The target was a glycosyltransferase family 2 protein from Coriobacteriia.

Target sequence: MTVDIEKSLVSIVMPLYNAEPFLAETINSIIAQTYKNWELIIVDDCSTDSSLTTARRHAKRDSRIRVYSNAHNMGAAKSRNAGLKCVKGDYLAFMDADDVWVPEKLEHQLAYMKSFGLGMCFTSYETIESDGSHRNYVHVPKSITYDGFLKNTITCSHTIAFDLSMVSIKMLVCPDYGNDFDFPEDMVVWLQVLKNGIAAGGLDEVLAKNRKHRGSRSSNKLHAVARTWNAYRKIERINPFYATYCLFWQLTHAVLKRI

Starting nanobody binder, numbered sequentially along the chain: EVKLVESGGGLVQPGGSLRLSCAASGGIDDILSMGWYRQTPGKQRDLVADITGSGSTDYGDSVKGRFTISRDNTKNTVYLQMNSLKPEDTAVYYCAREESKLVGGLIKDRHYWGQGTQVTVSS

Folding the sequences together gives this model.
């Protein structure tokens, strides 16, 4: 296909912190996209390994790649927020510095979003081990709504894309509550978009690989439940009875997915 | 505020050599690297060679083994020795200096560019 069909710019926002073993693979998967009209906004969060050096080397060789740094370590959510200030595209995607996209990811996802008028879209993905070996597949539902998402959040941030003609940058900013309470930042941002009535859906095509790391905070189930409860009660302001019902279904879906 | 002055360009026969130099002046804090890029009409600037403050070098694939970048730390001058020149090396060569600057709470990598010097390898 000719490059003339690639009129829309995709902004890819990627927080970066100590991802040296994986970063080159991640960036190369973006460079290898069949959809060529993208920009990559890397926000280094005070890496102490060679991550920043690697990012800068790629930026010197490809003008679509831009590198920014935080003045002090702020975490992934605030790094994404900083990257949002630099977005120039018509579409937005988030990417983690240790994950991988298949070559057709952007091309197929944007075509799907245009075809169905979606402002927000997830794709199915493969989960891989640290060494890149296969672990399992995760398939996304075709229909995604605010209420459905409260009860089932089996989506992954590195598959997501937004149509910025429908979704404002303001909707994508992760709120800052200081140290008042802990909450799942990605979930809260996706709920911000969904509660504004944005058309959202899933493309059930495996277009990304999510790398699992040992010692992940996601393995602490009690902490994850407490964080989710904070999102329901303190951010979404859902009554405690419905919040309990939603949490019950989150846990049920998590168990059924493993079977 | 940062000024880059290039010299050493010109016309040369295939197989010949040129040495480019770039002198930097102005405020010189938080230097990441200095280097050379080149541009032919209708194309984007391509990396030719780069040297970091620590002395690490990087080269574009088409010039590796033929070009050598070096730096005079006492004078803030960067040199590009171009050997075995080919007609394909004909371009405007730009000196570039990369610095980190804090802008609105975010550190931005910024490039400063020279005016460019023409290198022509006769065809």
């Amino acid at each position: 296909m000719t490059v003339d069909i690639e009129k829309s710019l995709v902004s890819i926002v990627m927080p970066l912190y100590n991802a040296e073993p994986f970063l080159a693979e991640t960036i190369n998967s973006i460079i290898a996209q069949t959809y060529k009209n993208w920009e990559l906004i890397i926000v280094d969060d005070c890496s102490t390994d060679s991550s920043l050096t690697t990012a800068r080397r790629h930026a010197k060789r490809d003008s679509r790649i831009r590198v920014y740094s935080n003045a002090h370590n702020m975490g992934a959510a605030k790094s994404r927020n900083a990257g949002l200030k630099c977005v120039k595209g018509d579409y937005l995607a988030f990417m983690d510095a240790d994950d991988v996209w298949v070559p057709e990811k952007l091309e197929h996802q944007l075509a799907y979003m245009k075809s169905f008028g979606l402002g927000m879209c997830f794709t199915s993905y493969e989960t891989i081990e640290s060494d890149g070996s296969h672990r399992n597949y995760v398939h996304v539902p075709k229909s995604i709504t605010y209420d459905g998402f409260l009860k089932n959040t089996i989506t992954c941030s590195h598959t997501i894309a937004f149509d910025l003609s429908m979704v404002s940058i303001k909707m994508l900013v992760c709120p800052d509550y200081g140290n008042d309470f802990d909450f799942p930042e990605d979930m809260v941002v996706w709920l911000q978009v969904l509660k504004n009535g944005i058309a959202a859906g899933g493309l059930d095509e495996v277009l990304a690989k999510n790398r699992k790391h040992r010692g992940s905070r996601s393995s602490n189930k009690l902490h994850a439940v407490a964080r989710t409860w904070n999102a329901y009660r303190k951010i979404e302001r859902i009554n405690p009875f419905y919040a309990t019902y939603c949490l019950f279904w989150q846990l049920t879906h998590a168990v059924l997915k493993r079977i | 505020e940062v000024k880059l002055v290039e010299s050493g360009g010109g016309l040369v026969q295939p197989g010949g050599s040129l040495r480019l130099s770039c002198a930097a002046s102005g405020g010189i804090d938080d230097i990441l690297s200095m280097g050379w890029y080149r541009q032919t009409p209708g194309k984007q600037r391509d990396l030719v060679a780069d040297i970091t403050g620590s002395g690490s070098t990087d080269y574009g694939d088409s010039v590796k083994g033929r070009f050598t970048i070096s730096r005079d730390n006492t004078k803030n001058t960067v040199y590009l020795q171009m050997n075995s020149l080919k007609p394909e090396d004909t371009a405007v060569y730009y000196c570039a200096r990369e610095e980190s600057k804090l802008v609105g709470g975010l550190i931005k990598d910024r490039h400063y560019w020279g005016q460019g010097t023409q290198v022509t390898v006769s065809s």

All structures and binding effects described here were predicted by computation, not measured.

## Variant 1: Lysine 108 to leucine

The binder's Lys108, in CDR3, rested against target Tyr68. The leucine form was predicted to grip the target less tightly, so the starting design remained the incumbent. The variant could not be placed reliably on the target, leaving the cause unclear.

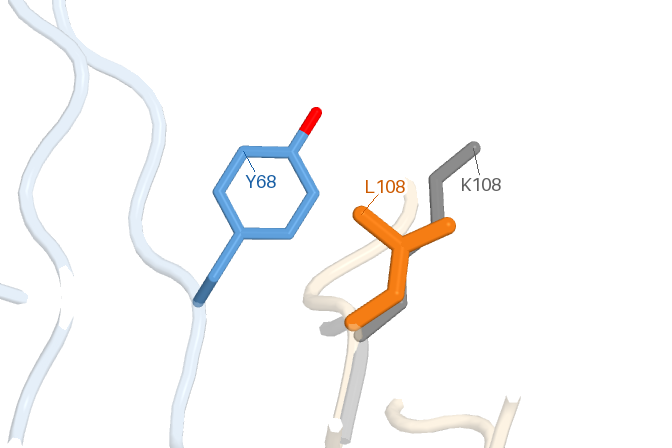
Lysine 108 to leucine beside target Tyr68, with the old side chain gray, the new one orange and the target residue blue. The close-ups each come from a single predicted structure, whose polar contacts are dashed; a bond that most other predictions lack is treated as absent in the text.

## Variant 2: Leucine 32 to aspartate

In CDR1, Leu32 lay against target Arg56. Predicted affinity fell sharply, and the replacement was discarded. No dependable binding geometry emerged. Although aspartate could in principle pair with arginine, this position may need a larger, nonpolar surface.

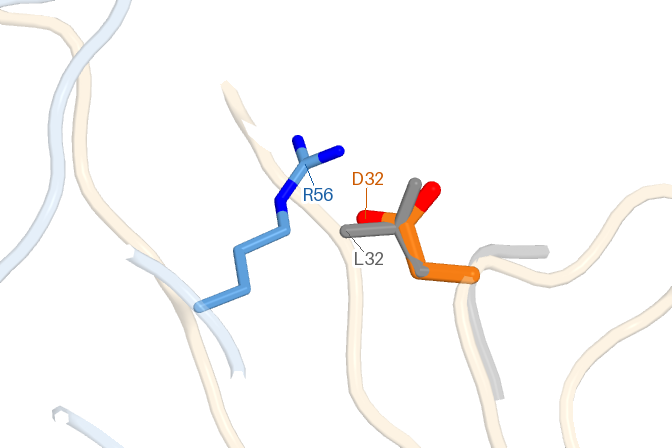
Leucine 32 to aspartate, overlaid on the incumbent's pose near target Arg56.

## Variant 3: Glycine 105 to aspartate

Gly105 in CDR3 only grazed target Ala71. Following the replacement, the binder was predicted to bind more strongly, and it became the incumbent. Asp105 formed a salt bridge with target Lys85, while neighboring Leu106 gained contact with target Ala82. The charge pair plausibly helped settle the loop against that helix.

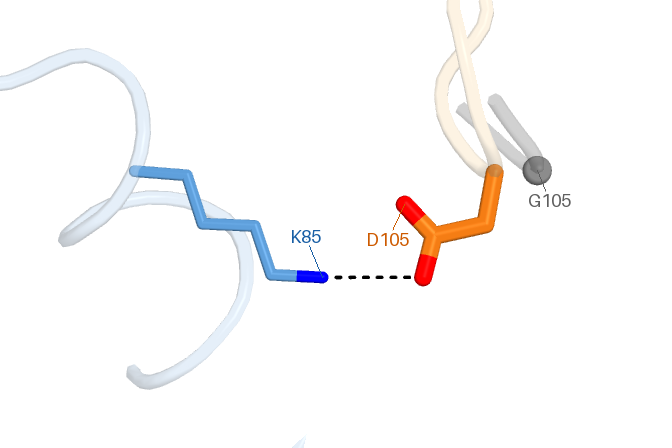
Glycine 105 to aspartate, with target Lys85.

## Variant 4: Aspartate 50 to glutamate and isoleucine 107 to phenylalanine

Asp50 in CDR2 lay against target Lys60 in a salt bridge. Ile107 in CDR3 touched target Ser69, and their backbones shared a hydrogen bond. The doubly replaced form was predicted to grip far less tightly and was dropped. Its placement was uncertain. Either larger side chain might have disturbed the fit, but this variant could not separate them.

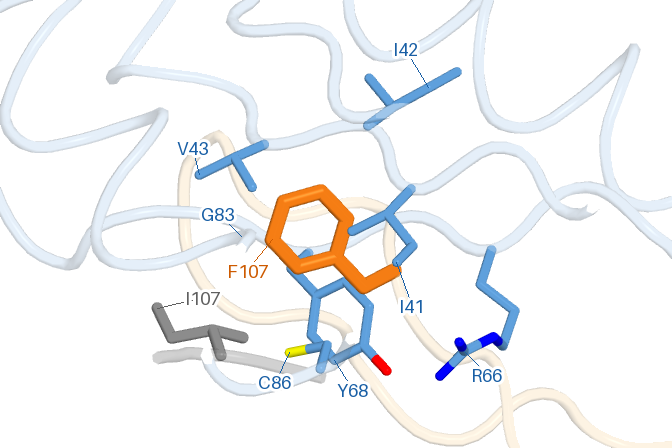
Isoleucine 107 to phenylalanine, overlaid on the incumbent's pose near target Val43, Arg66, Tyr68 and Cys86.

## Variant 5: Lysine 108 to valine

The incumbent's Lys108 touched target Tyr68 and sat near the like charge of target Arg66. Predicted affinity stayed about level, so lysine was retained. Valine preserved the tyrosine contact, and binder Ser100 gained a hydrogen bond to target Arg56. Lysine thus seemed dispensable, though the contacts did not explain why valine fared better than leucine.

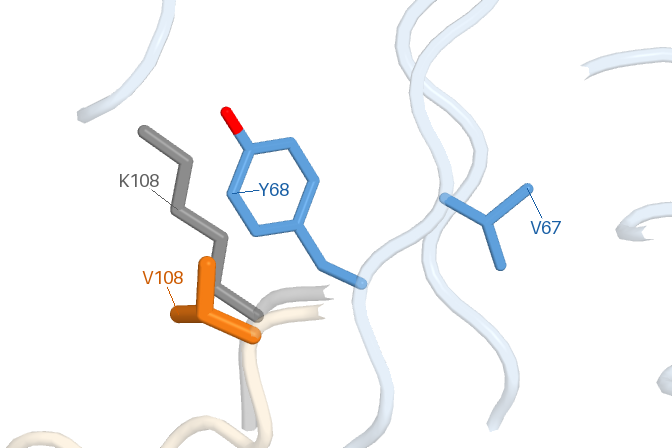
Lysine 108 to valine, with target Val67 and Tyr68.

## Variant 6: Histidine 111 to arginine

His111 in CDR3 had no consistent partner on the target. Following the replacement, the binder was predicted to bind far more strongly and became the incumbent. Arg111 hydrogen-bonded to the backbone of target Ala59, and binder Asp109 gained contact with target Val67. Arginine's length probably let its guanidinium group reach a helix carbonyl that histidine could not.

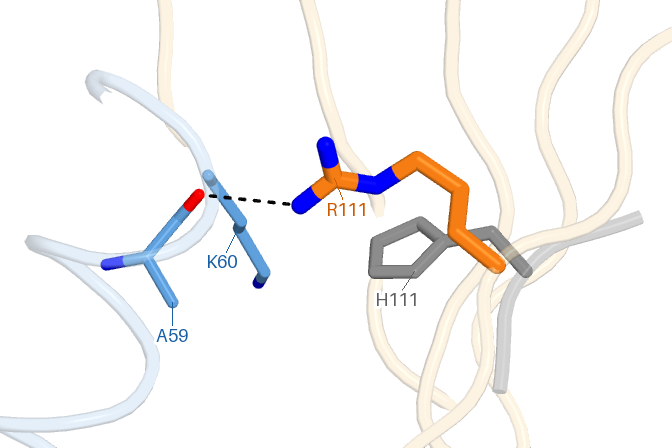
Histidine 111 to arginine, with target Ala59 and Lys60.

## Variant 7: Serine 100 to alanine and lysine 108 to glutamate

In CDR3, Ser100 hydrogen-bonded to target Arg56, while Lys108 leaned on target Tyr68. The form with both replacements was predicted to grip more tightly, and both were carried forward. Ala100 only brushed Arg56, and Glu108 kept the tyrosine contact. Reversing the charge near target Arg66 may have helped, but neither replacement was tested alone.

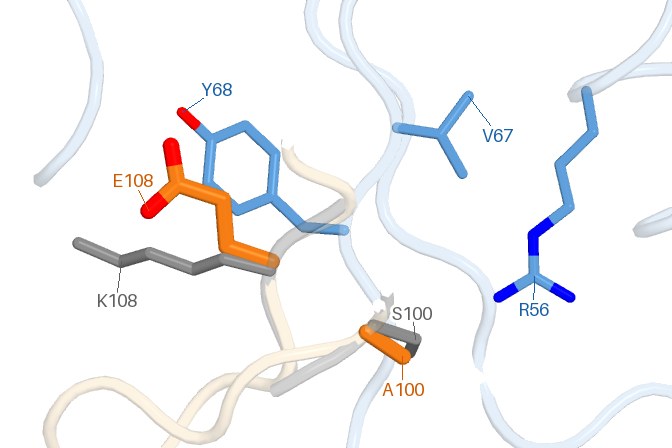
Serine 100 to alanine and lysine 108 to glutamate, with target Arg56, Val67 and Tyr68.

## Variant 8: Aspartate 109 to glutamate

The binder's Asp109 formed a salt bridge with target Arg56 and met target Val67 through both packing and a backbone hydrogen bond. Computed affinity went down, so aspartate stayed. Glu109 kept the salt bridge and lay against both residues, but the backbone bond disappeared. Accommodating the extra methylene probably shifted the loop off the target strand.

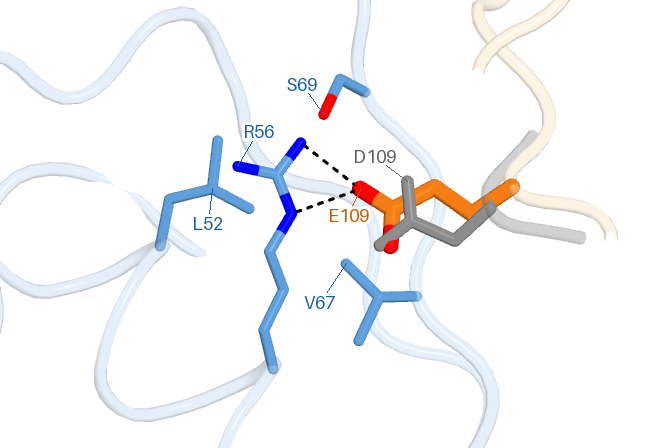
Aspartate 109 to glutamate, with target Leu52, Arg56, Val67 and Ser69.

## Variant 9: Leucine 106 to phenylalanine

Leu106 in CDR3 nestled against target Tyr68 and Ala82. Following the replacement, the binder was expected to bind more weakly, and the incumbent stood. Phe106 kept both contacts and also reached target Cys86. The added contact did not explain the loss, though a rigid ring may fit less comfortably between strand and helix.

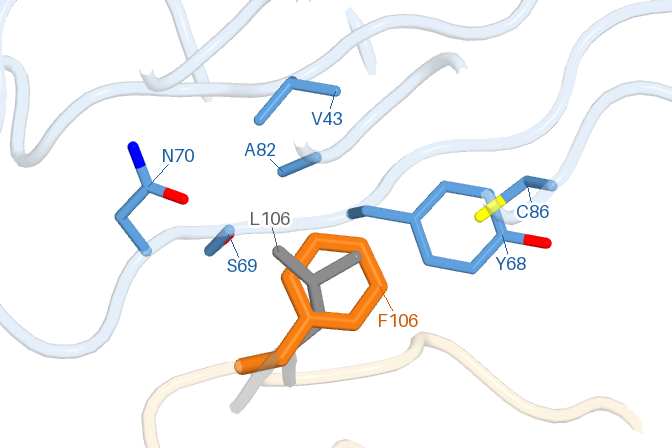
Leucine 106 to phenylalanine, with target residues including Tyr68, Ala82 and Cys86.

## Variant 10: Leucine 32 to phenylalanine

The binder's Leu32 still rested on target Arg56. The phenylalanine form was predicted to grip about as tightly and was not adopted. The ring maintained that contact, and binder Ser33 gained a hydrogen bond to target Lys60. Together with the aspartate result, this suggested that nonpolar character mattered more here than exact shape.

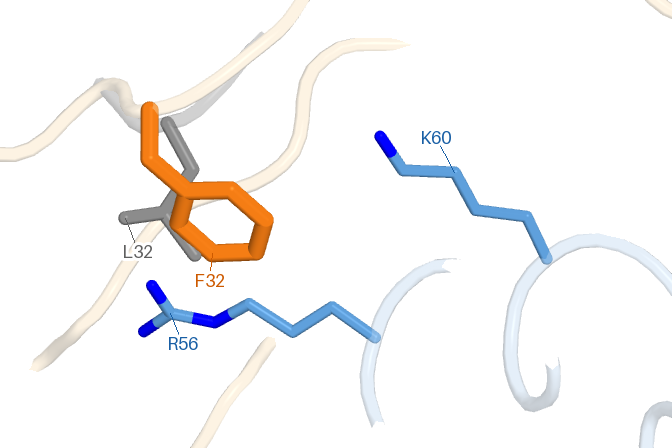
Leucine 32 to phenylalanine, with target Arg56 and Lys60.

## Variant 11: Arginine 111 to phenylalanine

The binder's Arg111 donated a hydrogen bond to the backbone of target Ala59. Predicted affinity declined, and arginine was kept. Phe111 and framework Tyr37 both settled against target Lys60, which also gained a salt bridge from binder Glu98. These additions apparently could not repay the loss of a bond that phenylalanine's side chain cannot make.

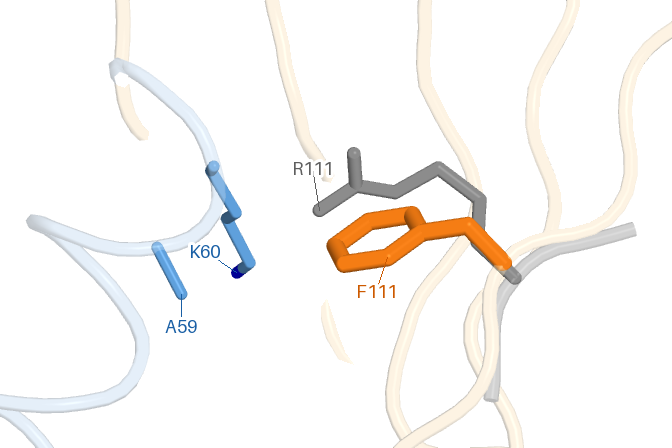
Arginine 111 to phenylalanine, with target Ala59 and Lys60.

## Variant 12: Isoleucine 107 to leucine

The binder's Ile107 touched target Ser69 and paired with its backbone. Following the replacement, the binder was predicted to bind about as strongly as before, leaving the incumbent unchanged. Leu107 kept only the backbone bond, while binder Leu106 reached target Asn70 and binder Glu108 hydrogen-bonded to target Tyr68. The main-chain pairing probably mattered more than side-chain branching.

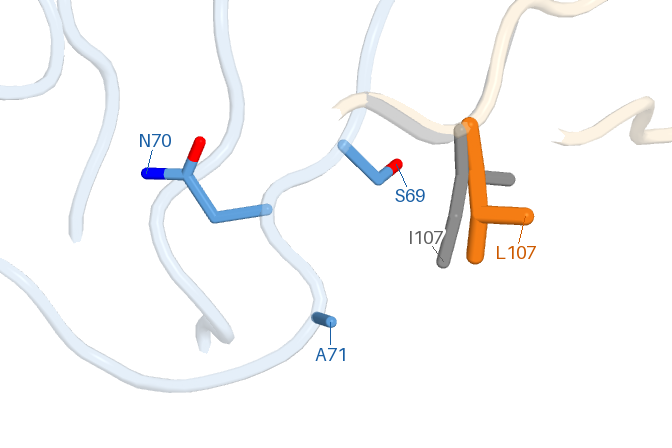
Isoleucine 107 to leucine, with target Ser69, Asn70 and Ala71.

## Variant 13: Aspartate 50 to glutamate

The binder's Asp50, salt-bridged against target Lys60, was now replaced alone. The glutamate form was predicted to grip far less tightly and was rejected. Glu50 retained the lysine contacts, but binder Asp58 lost its salt bridge to target Arg57, suggesting that the extra length displaced CDR2. This replacement could have accounted for the loss in variant 4, leaving the effect of Phe107 unknown.

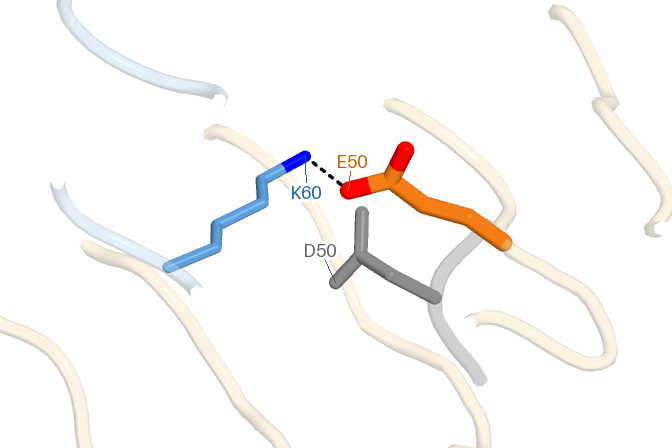
Aspartate 50 to glutamate, with target Lys60.

## Variant 14: Arginine 111 to tyrosine

The incumbent's Arg111 still bonded to the backbone of target Ala59. Modelled affinity dropped steeply, so arginine remained. Tyr111 merely skimmed target Arg56, Ala59 and Lys60, although binder Glu98 gained a salt bridge to that lysine. Tyrosine's hydroxyl can donate a hydrogen bond, but presumably lacked the geometry to do so here.

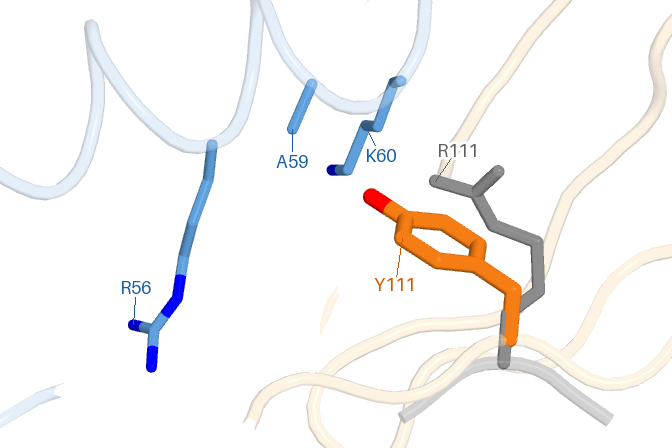
Arginine 111 to tyrosine, with target Arg56, Ala59 and Lys60.

## Variant 15: Alanine 100 to glutamine

The binder's Ala100 made only glancing contact with target Arg56. Following the replacement, predicted binding was about as strong as before, and alanine stayed. Gln100 lightly brushed target Arg56 and Ser69, suggesting a peripheral position with room to spare.

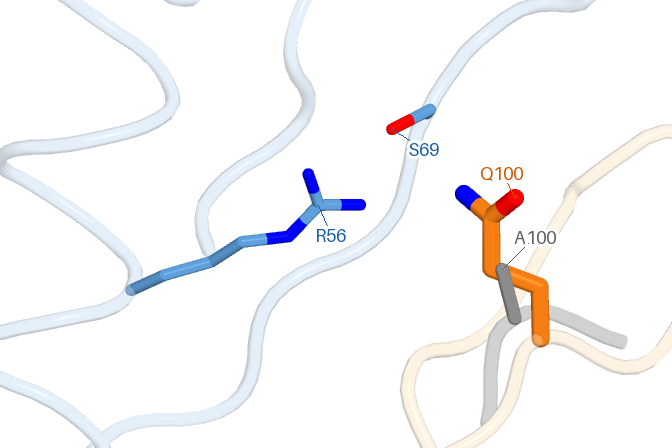
Alanine 100 to glutamine, with target Arg56 and Ser69.

## Variant 16: Arginine 111 to glutamate

This replacement reversed the charge of binder Arg111, the hydrogen-bond partner of target Ala59. The glutamate form was predicted to grip far less tightly and was set aside. Glu111 scarcely reached target Ala59 and Lys60. Binder Tyr37 and Leu106 gained contacts with target Lys60 and Asn70, respectively, but binder Asp50 lost its packing against Lys60, and binder Asp58 its salt bridge to target Arg61. A carboxylate cannot donate to a carbonyl, and losing that anchor may have unsettled CDR2.

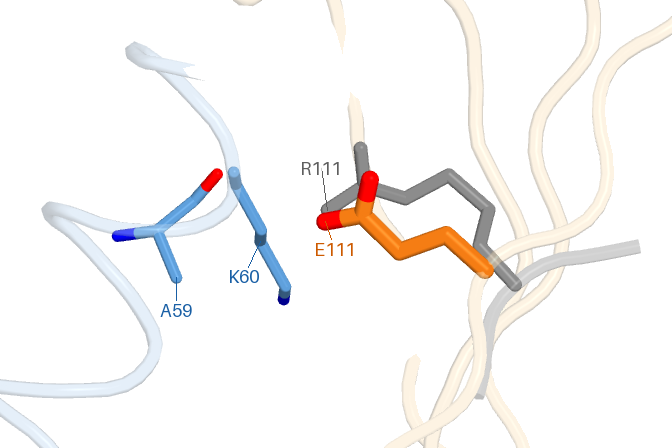
Arginine 111 to glutamate, with target Ala59 and Lys60.

## Variant 17: Aspartate 105 to glycine

The binder's Asp105, paired with target Lys85, was returned to its original glycine. Predicted affinity was essentially flat, and the incumbent kept aspartate. Gly105 lost the salt bridge and only grazed target Ala71. The advantage seen in variant 3 may have become redundant once later replacements secured CDR3.

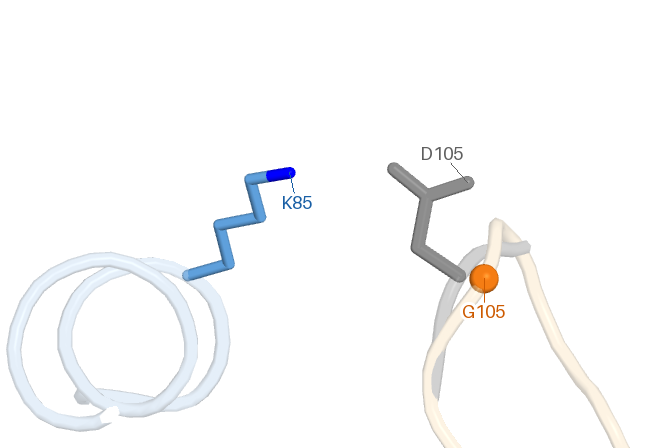
Aspartate 105 to glycine, with target Lys85.

## The resulting design

The best design was variant 7, predicted to bind far more strongly than the starting nanobody and modelled with a confident interface. It combined serine 100 to alanine, glycine 105 to aspartate, lysine 108 to glutamate and histidine 111 to arginine.

Final sequence: EVKLVESGGGLVQPGGSLRLSCAASGGIDDILSMGWYRQTPGKQRDLVADITGSGSTDYGDSVKGRFTISRDNTKNTVYLQMNSLKPEDTAVYYCAREEAKLVGDLIEDRRYWGQGTQVTVSS

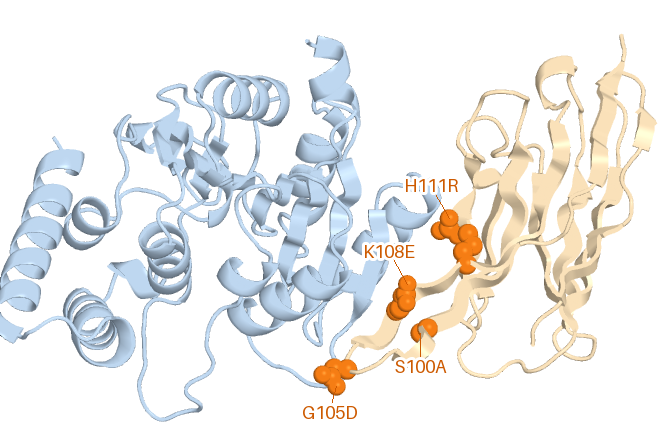
The final complex, with the target pale blue, the binder pale orange and the side chains that differ from the start as orange spheres.

The predictions favored a binder that met the target's basic helix with short acidic side chains: Asp50 for target Lys60, Asp58 for target Arg57 and Arg61, and Asp109 for target Arg56. Arginine at binder position 111, reaching the backbone of target Ala59, gave the largest gain. Alongside the helix, binder residues 107 and 109 paired with the target strand's backbone at Ser69 and Val67.

Nonpolar side chains suited binder positions 32 (leucine or phenylalanine), 106 (leucine) and 107 (isoleucine or leucine). Position 100 was tolerant, Asp105 helped only in the earlier background, and Glu108 was favored in combination with Ala100. The predictions argued against lengthening Asp50 or Asp109, against aspartate at 32, phenylalanine at 106 or leucine at 108, and against trading Arg111 for an aromatic or acidic residue.